# Antibody recognition of a lysine-rich helical surface on a STAS domain-containing protein

A phenylalanine on a helix, with lysines and an arginine close by in the chain, gave this binding site its character: a greasy ring in strongly basic surroundings. The target was a STAS domain-containing protein from Desulfoluna, and the binder was an antibody Fv. Every structure and every outcome below was computed from predicted complexes judged at their interface; nothing was measured.

Target: MDSRLSGIAEKYRKNHLDGLGEEEILQDIFNLLEEVDEREKEISWAKRRIKELEREKKGESKVGRTRTAMWAIRGFTAENRLYVKMAGEFDYKGAKQFSNHILTVLDSLRSECDVIVDISRIRENGDKKNAFHIRKVACTLAQMNVSRVIRIAEGMPRGVKEMVDGIFEEVGLTIFDVSTLNDASDLLKKEKHHLRI

Starting binder, heavy then light chain: VH: QVQLVQSGAEVKKPGASVKVSCKVSGYSIRIYVIHWVRQAPGKGLEWMGGFAFWMGEPIYAQKFQGRVTMTEDTSTDTAYMELSSLRSEDTAVYYCATLDYYSDDDDETAPWGQGTLVTVSS VL: QSVVTQPPSVSAAPGQKVTISCSGSSSDVDDRIFSWYQQLPGTAPKLLIYDDDDRPSGIPDRFSGSKSGTSATLGITGLQTGDEADYYCGTEDFDEPRAVFGGGTKLTVL

Predicted starting complex, target first:
Amino acid sequence: MDSRLSGIAEKYRKNHLDGLGEEEILQDIFNLLEEVDEREKEISWAKRRIKELEREKKGESKVGRTRTAMWAIRGFTAENRLYVKMAGEFDYKGAKQFSNHILTVLDSLRSECDVIVDISRIRENGDKKNAFHIRKVACTLAQMNVSRVIRIAEGMPRGVKEMVDGIFEEVGLTIFDVSTLNDASDLLKKEKHHLRI
Amino acid sequence: QVQLVQSGAEVKKPGASVKVSCKVSGYSIRIYVIHWVRQAPGKGLEWMGGFAFWMGEPIYAQKFQGRVTMTEDTSTDTAYMELSSLRSEDTAVYYCATLDYYSDDDDETAPWGQGTLVTVSS
Amino acid sequence: QSVVTQPPSVSAAPGQKVTISCSGSSSDVDDRIFSWYQQLPGTAPKLLIYDDDDRPSGIPDRFSGSKSGTSATLGITGLQTGDEADYYCGTEDFDEPRAVFGGGTKLTVL
Repeated sequence: MDSRLSGIAEKYRKNHLDGLGEEEILQDIFNLLEEVDEREKEISWAKRRIKELEREKKGESKVGRTRTAMWAIRGFTAENRLYVKMAGEFDYKGAKQFSNHILTVLDSLRSECDVIVDISRIRENGDKKNAFHIRKVACTLAQMNVSRVIRIAEGMPRGVKEMVDGIFEEVGLTIFDVSTLNDASDLLKKEKHHLRI
Repeated sequence: QVQLVQSGAEVKKPGASVKVSCKVSGYSIRIYVIHWVRQAPGKGLEWMGGFAFWMGEPIYAQKFQGRVTMTEDTSTDTAYMELSSLRSEDTAVYYCATLDYYSDDDDETAPWGQGTLVTVSS
Repeated sequence: QSVVTQPPSVSAAPGQKVTISCSGSSSDVDDRIFSWYQQLPGTAPKLLIYDDDDRPSGIPDRFSGSKSGTSATLGITGLQTGDEADYYCGTEDFDEPRAVFGGGTKLTVL
């Protein structure tokens, strides 16, 4: 049994969510997804336990995967924040499911939320069919008067970046690029600004 | 667990309008594209249009452009379809549906409303 | 928009296999998503297949979907008398939520 998965399971078996940071929870969810094929029985337990912990933290979450992609999404109502981590290669089906999950979690948040998205593990697929679902998310964020969209994009393919930036610009949103989660946390500590154009 | 519940049957005269409601329960209507599909007696399914709050404006089938209006009230999670200048050939069952599927272990659904019979007769 | 075409009827015996085709007249089928619906008499339609070949939870695997570059196919194996219904294909554009339904196929199980 992989010791990383076993360690995550034990952590959530013993702890209430209040003892864990937002970023740690999201990273643990993602690590569980990466090892799912090796730990079928523990994955079912971990999904159930994560859902239980999320109710205790008063948040909404969605996790998903396809053969080539995976994601974890967490909304924190007290902070009015959305955390997203994505990896792999998204085709149309993955983009659709992911965007529907985003909209579901956003429904639990208020206007002027912050969005932190880690796409450092995304591989380019070049599929222009994903643009509709990216636009769906961008339009929704614009209608919610999103405060900040912060993207963690170490090594992101240039073509994906240009497509996403173009779509967000169309709806009047600016994406703030940072290199690390610590950089994102530092940006979040600043007083909010009217960032919508 | 998402359900679509429609308003009751209507009898109308030619030239009138009808407004059918479709209430979404289980989740907020904001996350769905709500499609309207009608079926005349003994006939097939006919797509009329679709709308989601994030779209800003509906997309209508060309056949109905100018006669149909699709709106939503997100405070009550209710979609509406209004068809004007009714004719006898508009007699049909009118459905709301998501037509799409949210794939998730806990929330798999692709609901259709139960249908609303609209009868247009003189 | 484009009309998709289905055979008006098909029939087969219990236990047999049947296929129902859905063909588009457009040359740009790669930009379409195909779905299949079952309508039992007196009921609302029910989704059988979405995104070309995926099944909703609760739909048995004897229902299958496939798509070639110019058409979609619904396959039903192990036919049961309860499968007797009207079957509709539907297509959607990738770019917007615009749908088109086929004319429907009446399946008779005899």

Numbering runs sequentially along each chain shown. Residues given without a chain name belong to the target.

The phenylalanine is Phe132. In the starting model, heavy-chain Trp54 and light-chain Pro97 lay against it. Around it, acidic binder residues faced lysines: heavy-chain Asp100 and light-chain Asp51 paired with Lys96, light-chain Asp53 and Asp54 with Lys93, and heavy-chain Asp104 with Lys62. The site also held an acid, Asp107, which met heavy-chain Ser28 and Arg30.

## 1. Heavy-chain D100S + light-chain D95S

Applied to the starting binder, heavy-chain D100S + light-chain D95S was predicted to be detrimental to binding the target. In CDR-H3, Asp100 had formed a salt bridge with Lys96; Ser100 only grazed that lysine. In CDR-L3, residue 95 made slight contact with Phe132 both before and after. Light-chain Asp51 also lost its backbone hydrogen bond to Lys93 and its packing there. The likeliest reason is that serine has no charge to offer Lys96, though the two mutations were not separated. The starting binder remained the parent sequence.

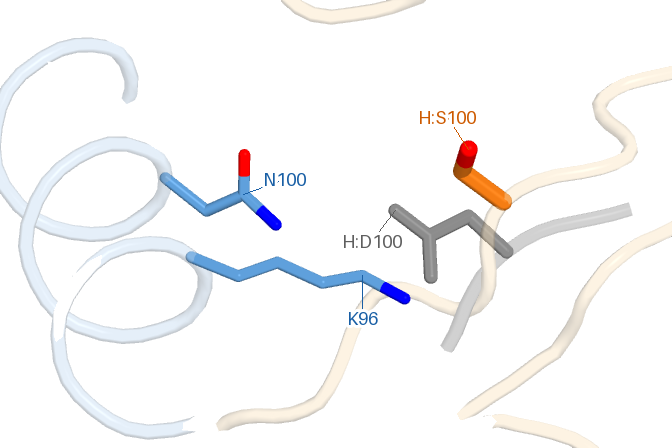
Close-up of heavy-chain D100S near target residues Lys96 and Asn100, with the old side chain in gray, the new one in orange and the target's residues in blue. In every panel, a dashed line is a polar contact in that particular model; only those that persist from model to model count as bonds in the text.

## 2. Light-chain P97F

The light-chain P97F mutant, set against the same parent sequence, was a predicted regression. Residue 97, in CDR-L3, rested on Phe132 as proline and still did as phenylalanine. Nearby, light-chain Phe94 gained contact with Phe132, and light-chain Ile33 with Lys129. In exchange, heavy-chain Asp104 lost its hydrogen bond to His101, and light-chain Asp51 lost its backbone hydrogen bond to Lys93. The larger ring may have cost more polar contact than its added greasy surface repaid in this setting. Pro97 was retained.

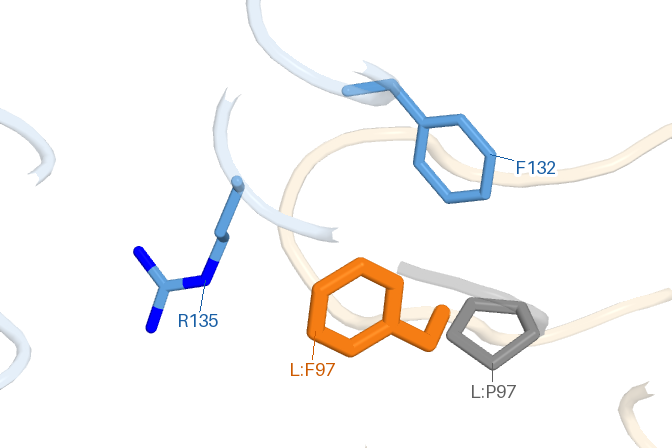
Close-up of light-chain P97F near Phe132 and Arg135, with the old binder laid onto the new pose.

## 3. Heavy-chain S28Y + heavy-chain S103G + light-chain D31L + light-chain E96L

Regarding the target, the mutant carrying heavy-chain S28Y + S103G and light-chain D31L + E96L was predicted to be a worse binder than the parent sequence. In CDR-H1, Ser28 had hydrogen-bonded to Asp107, whereas Tyr28 merely lay against it. In CDR-H3, Ser103 had brushed Gln97, and Gly103 reached nothing. Light-chain Leu31, in CDR-L1, came just within reach of Lys129, and light-chain Leu96, in CDR-L3, stayed at the edge of Phe132 as Glu96 had. Heavy-chain Ile31 also lost its packing on Thr104. Losing a polar partner for the charged Asp107 may have contributed, but four mutations came together and none can be singled out. None was kept.

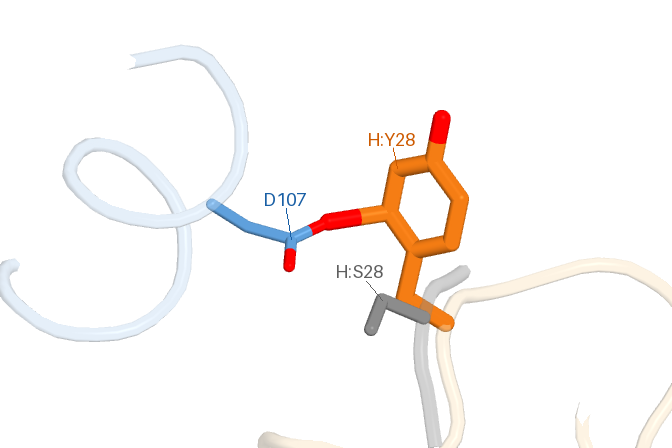
Close-up of heavy-chain S28Y near Asp107.

## 4. Heavy-chain I31R + heavy-chain M55I

With heavy-chain I31R + M55I in place, the binder was expected to show a gain in affinity over the parent sequence. In CDR-H1, Ile31 had only packed against Thr104. Arg31 formed a salt bridge with Asp107, hydrogen bonds to Thr104 and to the backbone of Asn100, and packing on Leu103, while its own backbone hydrogen-bonded to Lys136. In CDR-H2, Met55 had no lasting contact, but Ile55 settled on Phe132.

The binder also moved on the target. Heavy-chain Ser28 and Arg30 gave up Asp107, and light-chain Pro97 drew back from Phe132, while heavy-chain Val33 gained packing on that ring. Arginine's positive charge probably suited Asp107, though the share owed to M55I is unknown. Both mutations were carried forward in the new parent sequence.

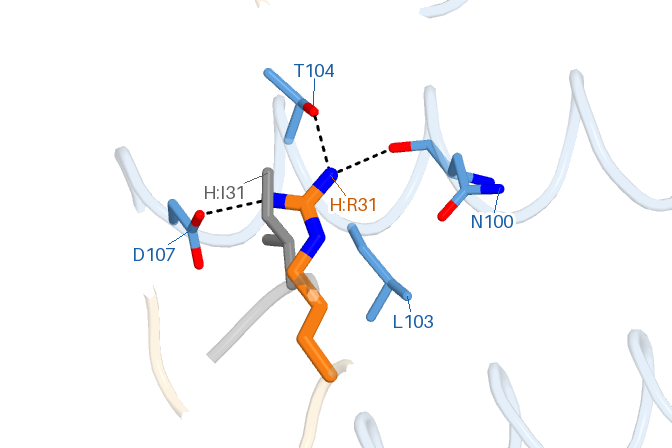
Close-up of heavy-chain I31R near Asn100, Leu103, Thr104 and Asp107.

## 5. Heavy-chain R31Y

Edited by heavy-chain R31Y alone, the binder was predicted to hold the target much less strongly. Tyr31 kept some of arginine's role in CDR-H1: it packed on Leu103, Asp107 and Thr140, hydrogen-bonded to Asp107, and kept the backbone hydrogen bond to Lys136. The salt bridge with Asp107 was gone, however, along with the hydrogen bonds to Thr104 and the Asn100 backbone. Heavy-chain Ile55 also lost its packing on Phe132. Tyrosine is neutral, so it probably could not replace arginine's charge beside Asp107. Arg31 stayed.

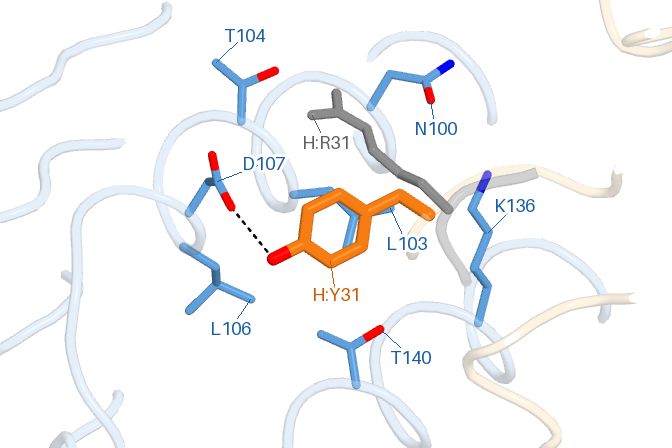
Close-up of heavy-chain R31Y near Asn100, Leu103, Thr104, Leu106, Asp107, Lys136 and Thr140.

## 6. Heavy-chain G56A + heavy-chain Y102D

Applied to the parent sequence, heavy-chain G56A + Y102D was predicted to be strongly detrimental to binding the target. In CDR-H3, Tyr102 had packed on Gln97, Asn100 and His101; Asp102 had only a marginal contact with Asn100. Residue 56, in CDR-H2, touched nothing in either form. Heavy-chain Arg31 lost its packing on Leu103 and its backbone hydrogen bond to Lys136. The small aspartate probably could not cover the surface that tyrosine's ring had covered, but this pair alone could not say how much harm came from G56A. Neither mutation was kept.

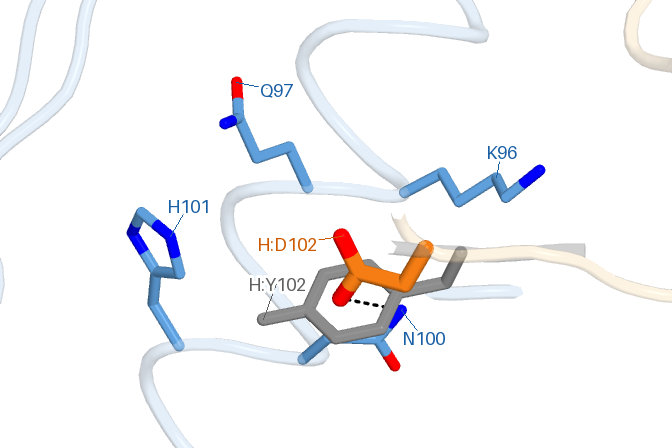
Close-up of heavy-chain Y102D near Lys96, Gln97, Asn100 and His101.

## 7. Light-chain D54M + light-chain P97A

The mutant with light-chain D54M + P97A, set against the parent sequence, was a predicted regression. In CDR-L2, Asp54 had formed a salt bridge with Lys93, and Met54 kept only a faint contact with it. In CDR-L3, Pro97 had just reached Phe132, and Ala97 reached nothing. Heavy-chain Val33 lost Phe132, and heavy-chain Trp54 lost its packing on Arg135 and its hydrogen bond to the Phe132 backbone. Methionine's lack of charge opposite Lys93 is a plausible cause, although P97A was changed at the same time. Asp54 and Pro97 stayed.

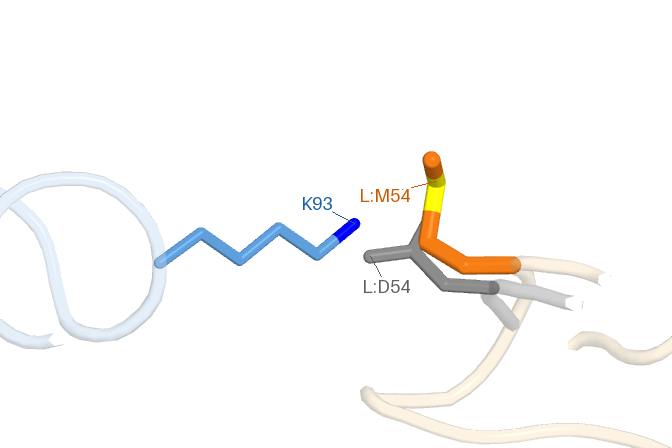
Close-up of light-chain D54M near Lys93.

## 8. Light-chain F94L + light-chain P97F

Regarding the target, the light-chain F94L + P97F mutant was predicted to be about as good a binder as the parent sequence. Leu94 kept the contacts that Phe94 had made with Tyr92 and Lys129 and added Phe132, while Phe97 packed on Phe132 where Pro97 had only skirted it. Light-chain Ile33 gained Lys129. Yet the heavy chain lost the same Val33 and Trp54 contacts as in the previous mutant. New greasy contact in CDR-L3 may have offset those losses. The parent sequence was left unchanged.

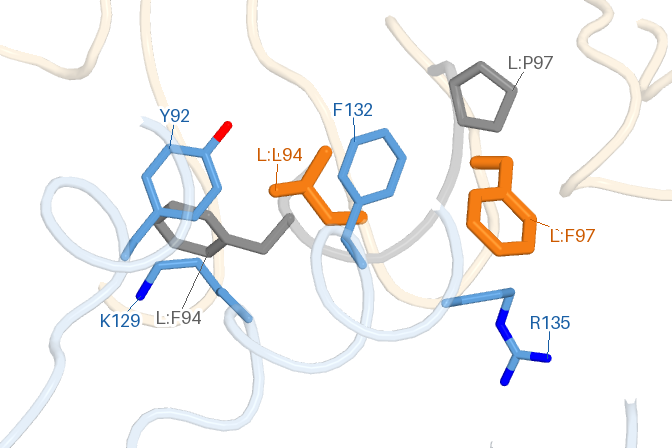
Close-up of light-chain F94L + P97F near Tyr92, Lys129, Phe132 and Arg135.

## 9. Heavy-chain R31M + heavy-chain F53Y + heavy-chain Y102S + light-chain D54Y

With heavy-chain R31M + F53Y + Y102S and light-chain D54Y in place, the binder was expected to show a large loss in affinity relative to the parent sequence. The model no longer placed the binder reliably, so no new contacts can be described. At stake were the Asp107 salt bridge of heavy-chain Arg31, the packing of heavy-chain Phe53 on Cys139 and Gln143, the packing of heavy-chain Tyr102 on Gln97, Asn100 and His101, and the Lys93 salt bridge of light-chain Asp54. Removing two charged partners at once may have weakened the site, but the blame cannot be divided. All four mutations were dropped.

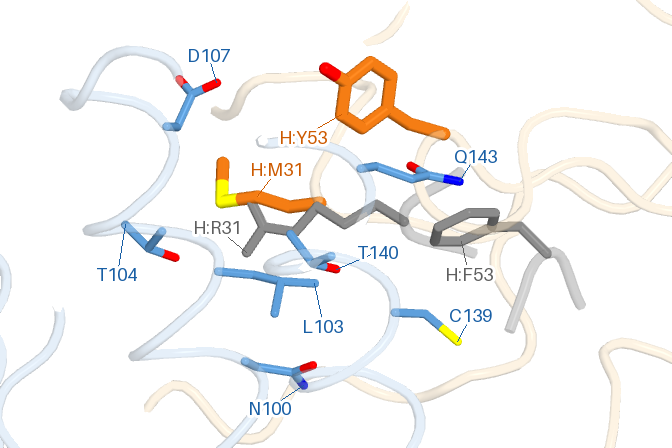
Close-up of heavy-chain R31M + F53Y near Asn100, Leu103, Thr104, Asp107, Cys139, Thr140 and Gln143.

## 10. Heavy-chain G56A

Edited by heavy-chain G56A alone, the binder was predicted to hold the target less strongly. Neither Gly56 nor Ala56 touched the target from CDR-H2. The changes lay elsewhere: heavy-chain Ile55 lost its packing on Phe132, Trp54 its hydrogen bond to the Phe132 backbone, and Tyr102 its packing on Gln97. The contacts do not show why one added methyl group had these effects. The predicted loss was smaller than when Y102D accompanied G56A, which suggests that Y102D did harm of its own. Gly56 was retained.

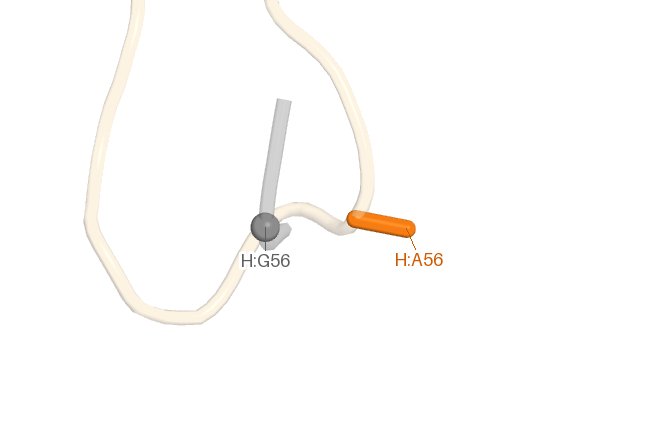
Close-up of heavy-chain G56A, with no target residue close enough to be drawn.

## 11. Light-chain D51L + light-chain D53T

Applied to the parent sequence, light-chain D51L + D53T was predicted to be strongly detrimental to binding the target. Both residues sit in CDR-L2. Asp51 had formed a salt bridge with Lys96, packed on Tyr92 and Lys93, and made a backbone hydrogen bond to Lys93; Asp53 had formed a salt bridge with Lys93. With Leu51 and Thr53, the model again gave no trustworthy placement. Loss of two negative charges facing lysines is the probable reason, though the two positions were not tested apart. Both aspartates stayed.

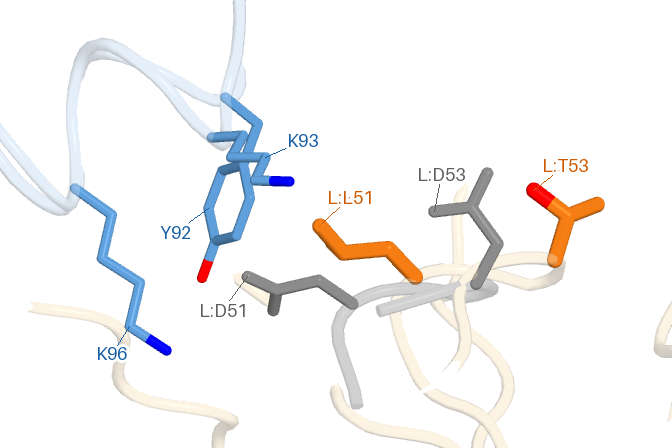
Close-up of light-chain D51L + D53T near Tyr92, Lys93 and Lys96.

## 12. Heavy-chain D107F + light-chain F94L + light-chain E96L + light-chain P97F

The mutant with heavy-chain D107F and light-chain F94L + E96L + P97F, set against the parent sequence, was a predicted improvement. In CDR-H3, Asp107 of the heavy chain had no lasting contact; Phe107 came close to Asn100 and Thr104. In CDR-L3, Leu94 kept Lys129 but not Tyr92, Leu96 edged toward Phe132 and Arg135, and Phe97 packed on Phe132. Heavy-chain Arg31 gained a hydrogen bond to Asn100 but lost its backbone bond to Lys136.

F94L + P97F had been neutral in the same parent sequence, so the gain appeared only once D107F and E96L were added. Greater greasy surface may have helped, but which addition mattered is unresolved. All four mutations were carried forward.

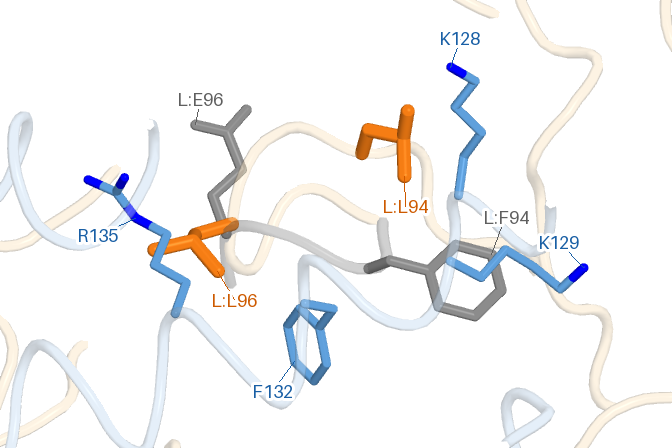
Close-up of light-chain F94L + E96L near Lys128, Lys129, Phe132 and Arg135, with the old binder laid onto the new pose.

## 13. Light-chain D53E

Regarding the target, the light-chain D53E mutant was predicted to be about as good a binder as the parent sequence. Asp53, in CDR-L2, had formed a salt bridge with Lys93, and Glu53 formed one too. The shared negative charge probably explains the parity, with the longer side chain bringing no evident advantage. Asp53 was kept.

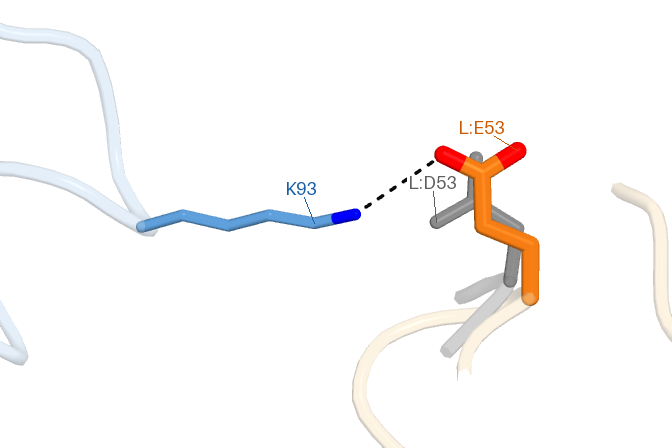
Close-up of light-chain D53E near Lys93.

## 14. Light-chain D31Y

With light-chain D31Y in place, the binder was expected to show a gain in affinity over the parent sequence. In CDR-L1, Asp31 had made only glancing contact with Lys128 and Lys129, while Tyr31 packed on Lys128. On the heavy chain, Arg30 gained a hydrogen bond to Gln143 and Phe53 gained packing on Cys139 and Thr140, while Arg31 lost its hydrogen bond to Thr104. Tyrosine's larger aromatic surface probably gave Lys128 more to rest against. The mutation was carried forward.

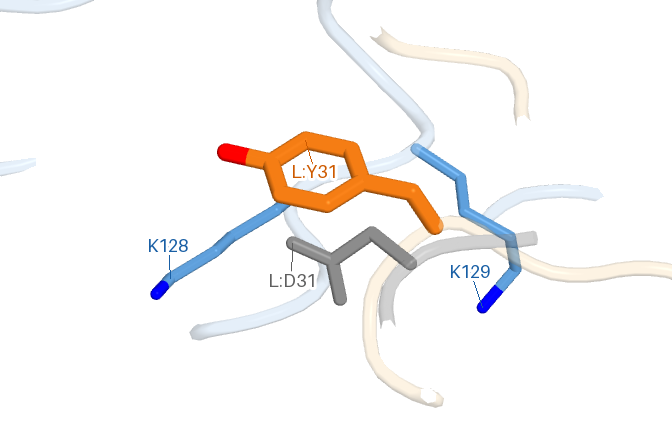
Close-up of light-chain D31Y near Lys128 and Lys129.

## The best design

The last mutant was the overall best, and was predicted to be far better than the starting binder. It combined heavy-chain I31R + M55I + D107F with light-chain D31Y + F94L + E96L + P97F.

Final binder, heavy then light chain: VH: QVQLVQSGAEVKKPGASVKVSCKVSGYSIRRYVIHWVRQAPGKGLEWMGGFAFWIGEPIYAQKFQGRVTMTEDTSTDTAYMELSSLRSEDTAVYYCATLDYYSDDDFETAPWGQGTLVTVSS VL: QSVVTQPPSVSAAPGQKVTISCSGSSSDVDYRIFSWYQQLPGTAPKLLIYDDDDRPSGIPDRFSGSKSGTSATLGITGLQTGDEADYYCGTEDLDLFRAVFGGGTKLTVL

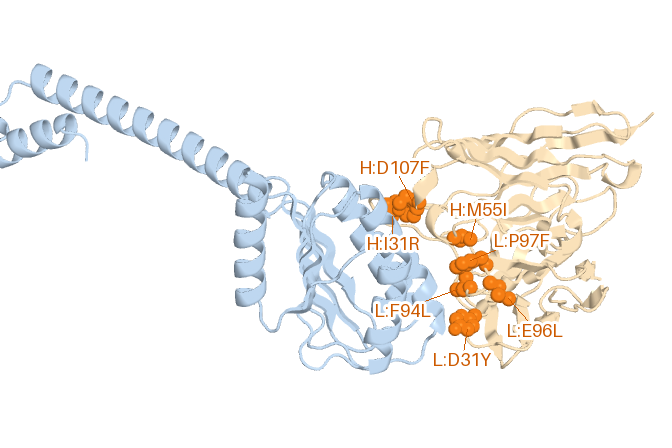
The whole final complex, with the target in pale blue, the binder in pale orange and the side chains that differ from the start as orange spheres.

## What this target wants from a binder

The predictions favored acids facing the lysines. Light-chain Asp51 and heavy-chain Asp100 served Lys96, and light-chain Asp53 and Asp54 served Lys93. Neutral replacements at these positions always accompanied worse predictions, though never in isolation; at light-chain 53, glutamate served as well as aspartate.

Asp107 called for the opposite charge. Arginine at heavy-chain 31 was the clearest requirement, since tyrosine there was far worse on its own.

Phe132 favored greasy and aromatic neighbors: heavy-chain Trp54 and, in the final setting, light-chain Leu94 and Phe97. Phe97 depended on context, being worse alone in the starting binder, neutral with Leu94, and part of a better combination later. Heavy-chain Tyr102 appeared valuable for covering Gln97 and Asn100, and light-chain Tyr31 suited Lys128.

The predictions advised against removing acids that face lysines, replacing heavy-chain Arg31 with a neutral residue, shrinking heavy-chain Tyr102, or adding even a methyl group at heavy-chain Gly56, a position that never touched the target.